# Editing a nanobody against a VOC family protein

The nanobody in this series covered a patch of strands and neighbouring loops on a VOC family protein from Alphaproteobacteria. That surface offered a mix of nonpolar side chains, exposed backbone groups and charges.

Target sequence: MDIINHIEIGVADVAASRRFYEAVLAPLGLSLVVSVDPARTARGTPRYGFGRDGYPVFWIHGEEDTGRPIHVAFTAVTRAQVDAVHAAALATGGTDTGAPGIRERYHPRYYAAFVLDPDGNNLEAVCQSA

Starting nanobody: EVQLVESGGGVVQPGGSLRLSCAASGFAISKGFMYWYRQAAGIERELIARITVVGIEYYVDSVKGRFTISRDNSENTMYLQMNSLRAEDTGLYYCAKRDIYDGGGYTLIWGQGTLVTVSS

Predicted structure:
Amino acid sequence: MDIINHIEIGVADVAASRRFYEAVLAPLGLSLVVSVDPARTARGTPRYGFGRDGYPVFWIHGEEDTGRPIHVAFTAVTRAQVDAVHAAALATGGTDTGAPGIRERYHPRYYAAFVLDPDGNNLEAVCQSA
Amino acid sequence: EVQLVESGGGVVQPGGSLRLSCAASGFAISKGFMYWYRQAAGIERELIARITVVGIEYYVDSVKGRFTISRDNSENTMYLQMNSLRAEDTGLYYCAKRDIYDGGGYTLIWGQGTLVTVSS
Repeated sequence: MDIINHIEIGVADVAASRRFYEAVLAPLGLSLVVSVDPARTARGTPRYGFGRDGYPVFWIHGEEDTGRPIHVAFTAVTRAQVDAVHAAALATGGTDTGAPGIRERYHPRYYAAFVLDPDGNNLEAVCQSA
Repeated sequence: EVQLVESGGGVVQPGGSLRLSCAASGFAISKGFMYWYRQAAGIERELIARITVVGIEYYVDSVKGRFTISRDNSENTMYLQMNSLRAEDTGLYYCAKRDIYDGGGYTLIWGQGTLVTVSS
């Protein structure tokens, strides 16, 4: 059971970020599982929840951009998943900030890739098993 | 070598306008996260505006609606259009670029600054 139940971030272009995160999270087994109709939100903005088994663990919404980027690292089970996240991000408008590879200064088995999402948030996929 | 050179500062009356330029070399400005900061005397530099690689703009509340960040990729130059200037806008204006390390950590690379003085 993970101590962080879910994360929610604000994005400027909800449609573009939805396409980005649909592509990037799919290799990790996450998909869009909840869509909140803008008519039902307090601010009239759409909200999208990504997860598995119907439970959303990562949300995007269009309320505001605060100007300060955040960093989120997603756990990958395999190195191939890390590679696929990175490739999917670059194919959907992400910015490359670290190609898949070992980051020995962190840990000898730390295999990670880094991309910026459309808003400049630092997205990481990391595999620490063989 | 990455370099940023600001220009367009000067003396202007309250309510006036100025357009600042930040000429970039050593990288394509279309590939950078770019910032404007300002520094009043005796105060630390403060972020006032940012434009992302995909053109998403951010402004602090004190300049929202008065300042506009933009860039011209063909001239490799970023701009700050400053309208309805106030005395509190007086300061040294810096452009900056996110210098990203492997892994997404970063520092800022700074220009030398251009002085804006708003006075009667």

All structures and binding effects came from computed models of the interface, and none was measured. Numbering is sequential along each chain and follows no antibody scheme. Every edit was made in the binder, whose three recognition loops are called CDR1, CDR2 and CDR3.

1. The first trial changed Asp102 to Phe in CDR3, where the aspartate formed a salt bridge with the target's Arg103. The change was predicted to be strongly destabilizing for binding, and it was dropped. No reliable bound structure emerged, but losing the charge that paired with the arginine was a likely cause.

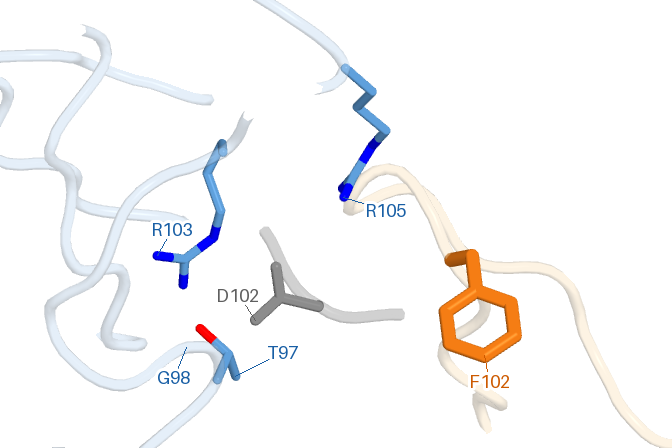
Asp102 to Phe, overlaid on the earlier pose, with the old side chain gray, the new one orange, and target Thr97, Gly98, Arg103 and Arg105 blue. In every panel, a dashed line is a polar contact in that particular model; the description keeps to bonds found in a majority of the models.

2. This trial combined Phe33 to Trp, Arg50 to Tyr and Ile100 to Leu. Phe33 in CDR1 rested on target Leu116 and Gly120, Arg50 in CDR2 grazed target Gly67 and Asp119, and Ile100 in CDR3 lay against target Thr97. The computed outcome was a large loss, so the starting design stayed. The variant could not be placed with confidence. Tryptophan may have been too bulky, though no edit was isolated.

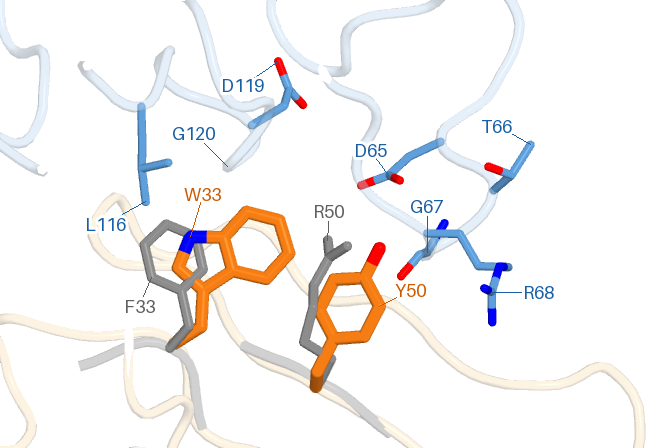
Phe33 to Trp and Arg50 to Tyr, overlaid on the earlier pose near target Gly67, Leu116, Asp119 and Gly120.

3. Next came Val54 to Gly, Gly103 to Arg and Tyr106 to Phe. Val54 touched target Pro118, Tyr106 touched target Pro69, and the Gly103 backbone hydrogen-bonded to target Thr97 and Asn122. In the prediction, the set underperformed the best design so far and was discarded. Its binding position was uncertain, but lost valine packing or crowding by the arginine could have contributed.

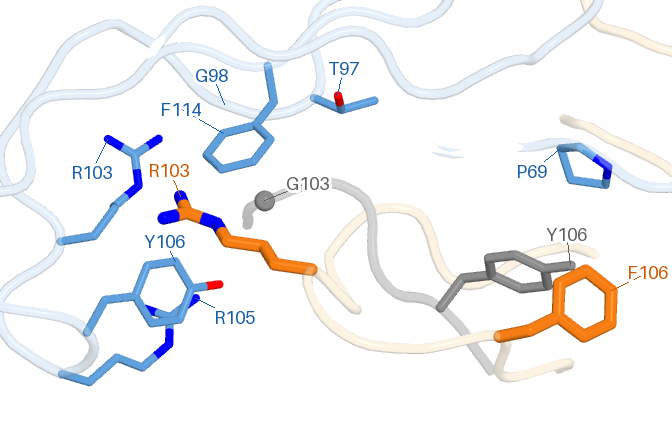
Gly103 to Arg and Tyr106 to Phe, overlaid on the earlier pose near target Pro69, Thr97, Arg103 and Phe114.

4. Phe33 to Tyr, Asp102 to Glu and Gly103 to Trp altered residues that met target Leu116, Arg103 and Thr97, respectively. Afterwards, the binder was expected to hold the target far more loosely, and the set was rejected. Without a dependable model of the complex, the contacts could not show which edit mattered.

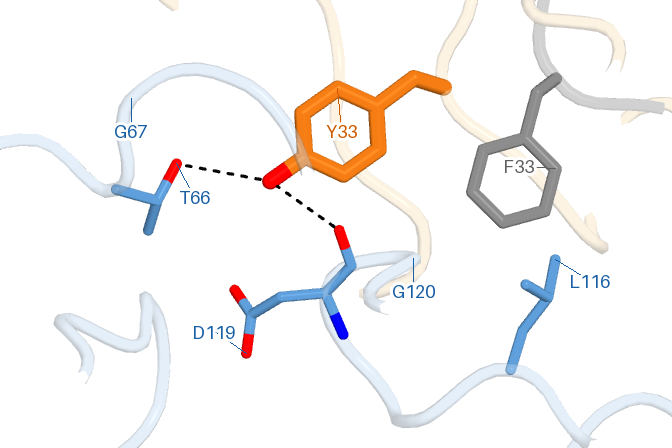
Phe33 to Tyr, with target Thr66, Gly67, Leu116, Asp119 and Gly120.

5. This trial made Tyr58 to Phe, Ile100 to Gly and Gly103 to Arg. Tyr58 in CDR2 lay on target Thr66 and Gly67, while the other two met target Thr97. The edits sharply reduced predicted affinity and were not kept. No clear pose was found. Removing one CDR3 side chain and adding a long one nearby may have reshaped the loop.

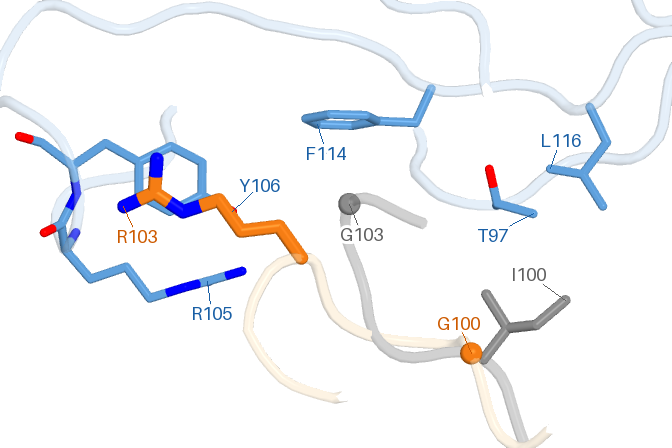
Gly103 to Arg and Ile100 to Gly, overlaid on the earlier pose near target Thr97, Phe114 and Leu116.

6. Gly104 to Ser changed a CDR3 residue that only brushed target Thr97, Phe114 and Asn122. The variant's modelled affinity was far lower than that of the best design so far, so glycine stayed. There was no trustworthy structure to inspect. Glycine fits tight spaces and allows unusual backbone angles, and either property could explain why even a small side chain was costly.

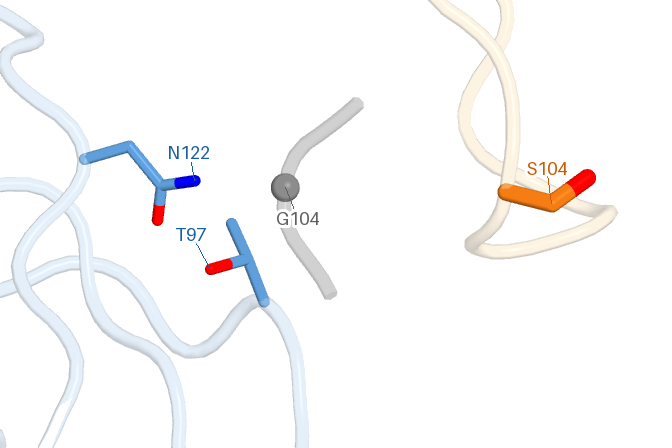
Gly104 to Ser, overlaid on the earlier pose near target Thr97 and Asn122.

7. Tyr58 to Asn replaced the ring lying on target Thr66 and Gly67, while Gly103 to Val and Gly104 to Asp replaced the glycines beside target Thr97 and Asn122. The computed verdict was strongly destabilizing, and the set was dropped. The pose was unresolved. The result fitted a need for glycine in this loop, although losing the ring could also have mattered.

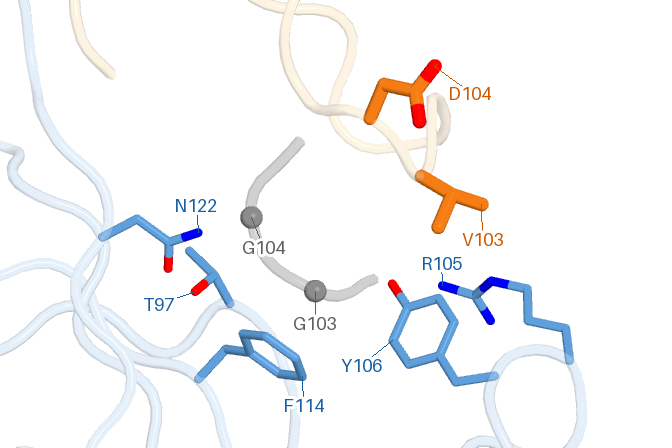
Gly103 to Val and Gly104 to Asp, overlaid on the earlier pose near target Thr97, Phe114 and Asn122.

8. Arg98 to Val changed a CDR3 residue that hydrogen-bonded to the backbone of target Gly120. The predicted outcome for binding was a large loss, so arginine remained. The new contacts could not be established, but valine's short, nonpolar side chain cannot donate a hydrogen bond, which probably mattered.

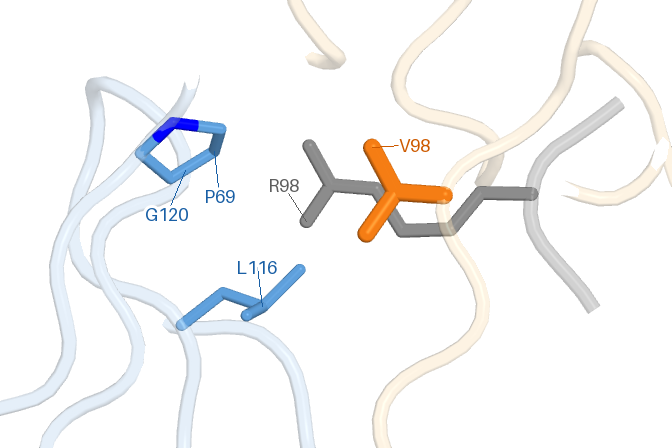
Arg98 to Val, with target Pro69, Leu116 and Gly120.

9. Asp102 to Glu, now alone, lengthened the acid paired with target Arg103. It was predicted to outperform the starting design and became the best design so far. The salt bridge persisted. Elsewhere, binder Arg50 settled against target Asp119, binder Ile56 met target Asp13, and binder Tyr58 hydrogen-bonded to the backbone of target Thr66. The extra reach may have let the nanobody seat better while keeping its charge pair. This also pointed to the other edits, or the combination, as the trouble in trial 4.

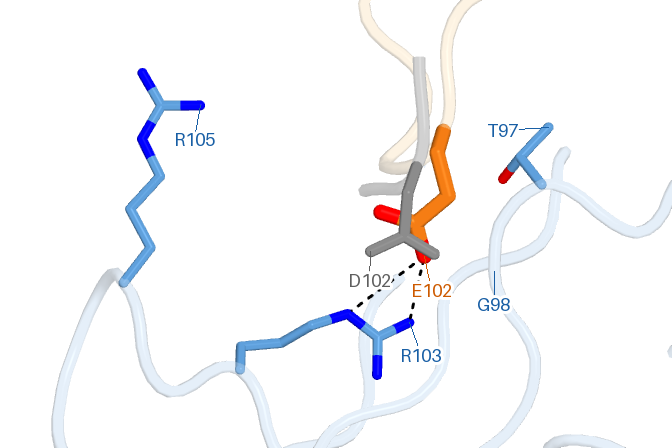
Asp102 to Glu, with target Thr97, Gly98, Arg103 and Arg105.

10. Val53 to Pro and Glu57 to Leu in CDR2 came with Tyr101 to Arg in CDR3. The old residues lightly touched target Thr95, Ala12 and Thr97, respectively. The edited binder was predicted to hold on far more tightly than the best design so far, and all three edits were carried forward. The new residues made equally faint contact. However, binder Gly104 gained a backbone hydrogen bond to target Asn122, binder Arg98 shifted its packing from target Gly120 to Leu116, and binder Thr52 lost its hydrogen bond to target Pro118 and its packing on target Asp119. The benefit may have come indirectly, through loop shape, and no single edit could be credited.

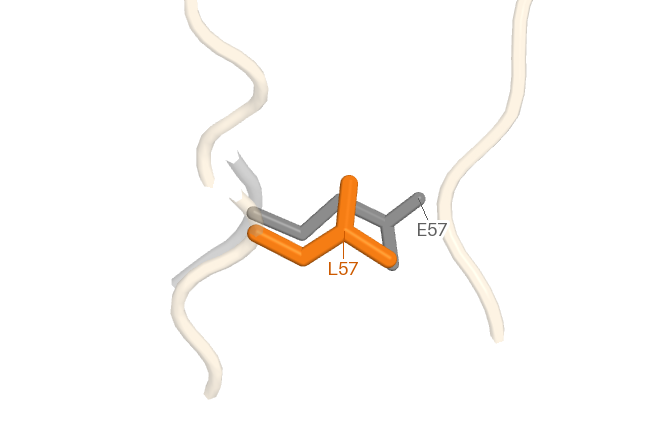
Glu57 to Leu, with no target residue close enough to be drawn.

11. Tyr58 to Arg replaced a residue that now lay along target Asp65, Thr66 and Gly67 and hydrogen-bonded to that loop's backbone. The edit reduced predicted affinity and was rejected. Arginine formed a salt bridge with target Asp65 but left the other two residues, and binder Gly104 lost its bond to target Asn122. The charge pair apparently did not repay the loss of tyrosine's broader fit.

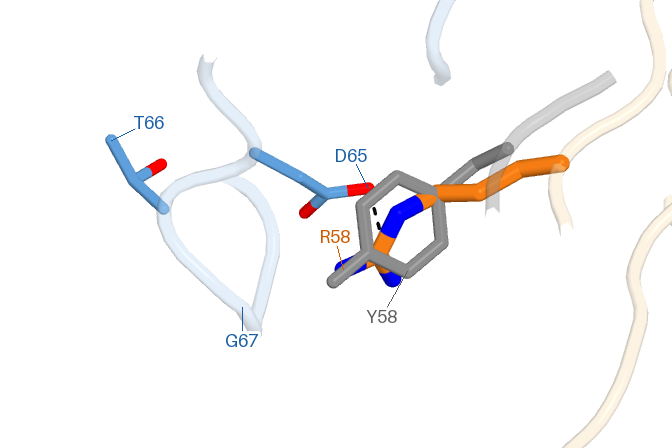
Tyr58 to Arg, with target Asp65, Thr66 and Gly67.

12. Gly104 to Asp added a side chain where the binder's backbone bonded to target Asn122. Computed affinity was lower than for the best design so far, which stayed unchanged. The aspartate only grazed that asparagine, and binder Gly103 lost its bonds to target Thr97 and Asn122. Although binder Ile100 and Glu102 gained packing, the side chain seemed to have disturbed the loop's close backbone fit.

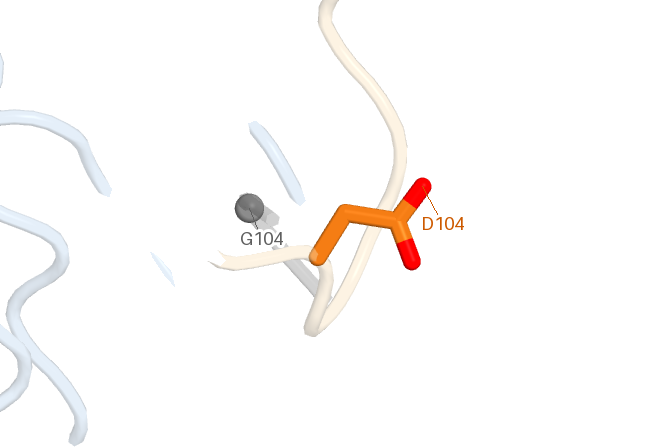
Gly104 to Asp, with the old binder overlaid on the new pose and no target residue near enough to be drawn.

13. This trial joined Tyr35 to Phe, Thr52 to His and Gly104 to Tyr. Tyr35 skimmed target Gly67, Thr52 skimmed target Pro118 and Asp119, and Gly104 bonded to target Asn122. The set was predicted to destabilize binding severely and was discarded. No convincing pose emerged. Given the earlier single edits, replacing Gly104 was a plausible cause, though it was not isolated here.

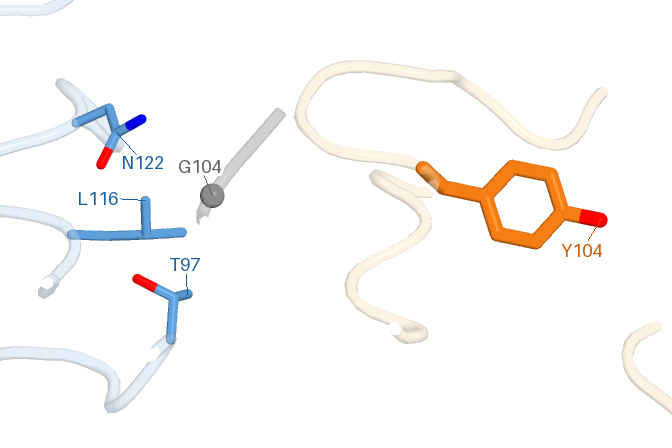
Gly104 to Tyr, overlaid on the earlier pose near target Thr97, Leu116 and Asn122.

14. Tyr106 to Pro replaced the CDR3 aromatic ring resting on target Pro69. The modelled outcome was a large loss, so tyrosine stayed. Proline still touched the same partner, but binder Ile56 left target Pro118, and binder Tyr58 left target Gly67 and moved its hydrogen bond from target Thr66 to Asp65. Proline's smaller size and constrained backbone may have shifted the whole interface.

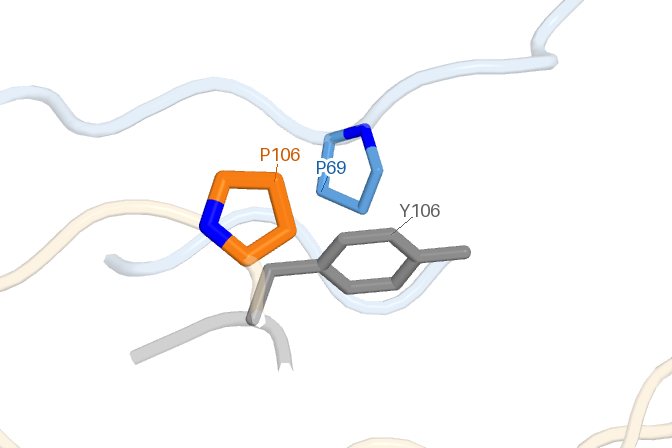
Tyr106 to Pro, with target Pro69.

15. Ala28 to Thr, Tyr58 to Arg and Arg101 to His came together. Ala28 had no steady contact, Tyr58 covered target Asp65 through Gly67, and Arg101 brushed target Thr97. The set was predicted to fall far short of the best design so far and was dropped. Binder Arg58 hydrogen-bonded to target Glu64 and Thr66, His101 grazed target Asn122, and Thr28 made no steady contact. Binder Leu47 and Ile56 lost their packing on target Gly67 and Pro118, which perhaps outweighed the new polar contacts.

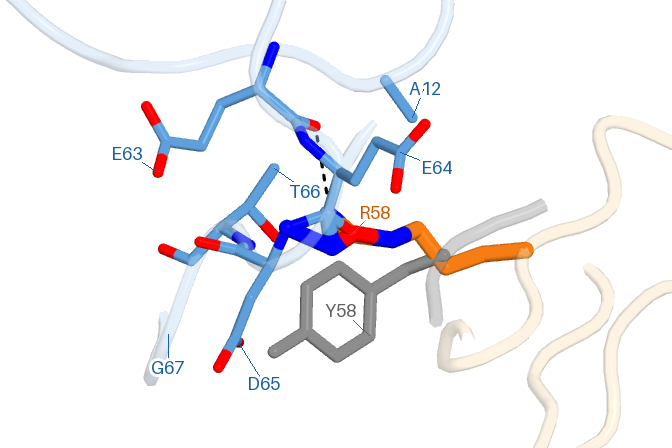
Tyr58 to Arg, with target Glu64, Asp65, Thr66 and Gly67 among the residues shown.

The best design overall came from trial 10 and carried Val53 to Pro, Glu57 to Leu, Tyr101 to Arg and Asp102 to Glu. Its predicted binding was far better than the starting design's, and its interface was modelled with moderate confidence.

Final nanobody: EVQLVESGGGVVQPGGSLRLSCAASGFAISKGFMYWYRQAAGIERELIARITPVGILYYVDSVKGRFTISRDNSENTMYLQMNSLRAEDTGLYYCAKRDIREGGGYTLIWGQGTLVTVSS

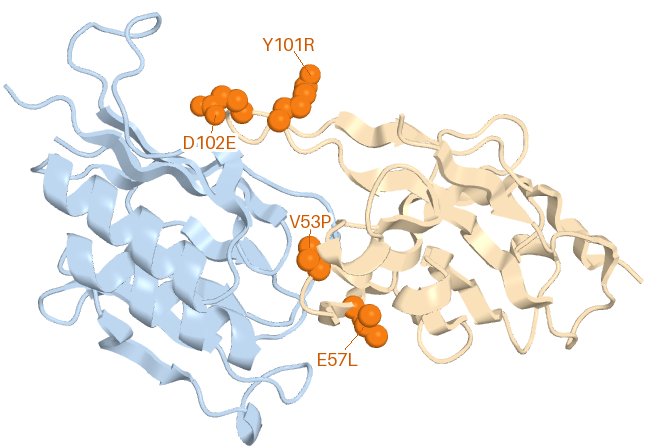
The final complex, with the target pale blue, the binder pale orange, and side chains that differ from the start as orange spheres.

Against this target, the predictions favored a close-fitting CDR3. That meant an acid at binder position 102, preferably glutamate, facing target Arg103, an arginine at 98 reaching the backbone of target Gly120, and a tyrosine at 106 on target Pro69. Glycines at 103 and 104 let the binder's backbone bond to target Thr97 and Asn122, although only 104 was tested alone.

Outside CDR3, the predictions favored binder Tyr58 along the target loop from Asp65 to Gly67. The best model also placed nonpolar binder Phe33 and Ile56 on target Leu116 and Pro118, and paired binder Arg50 and Asp61 with target Asp119 and Arg43, though no trial isolated those roles. The changes to avoid, by these predictions, were adding a side chain at binder position 104, removing the acid at 102, putting a short nonpolar residue at 98 or proline at 106, and trading the tyrosine at 58 for arginine.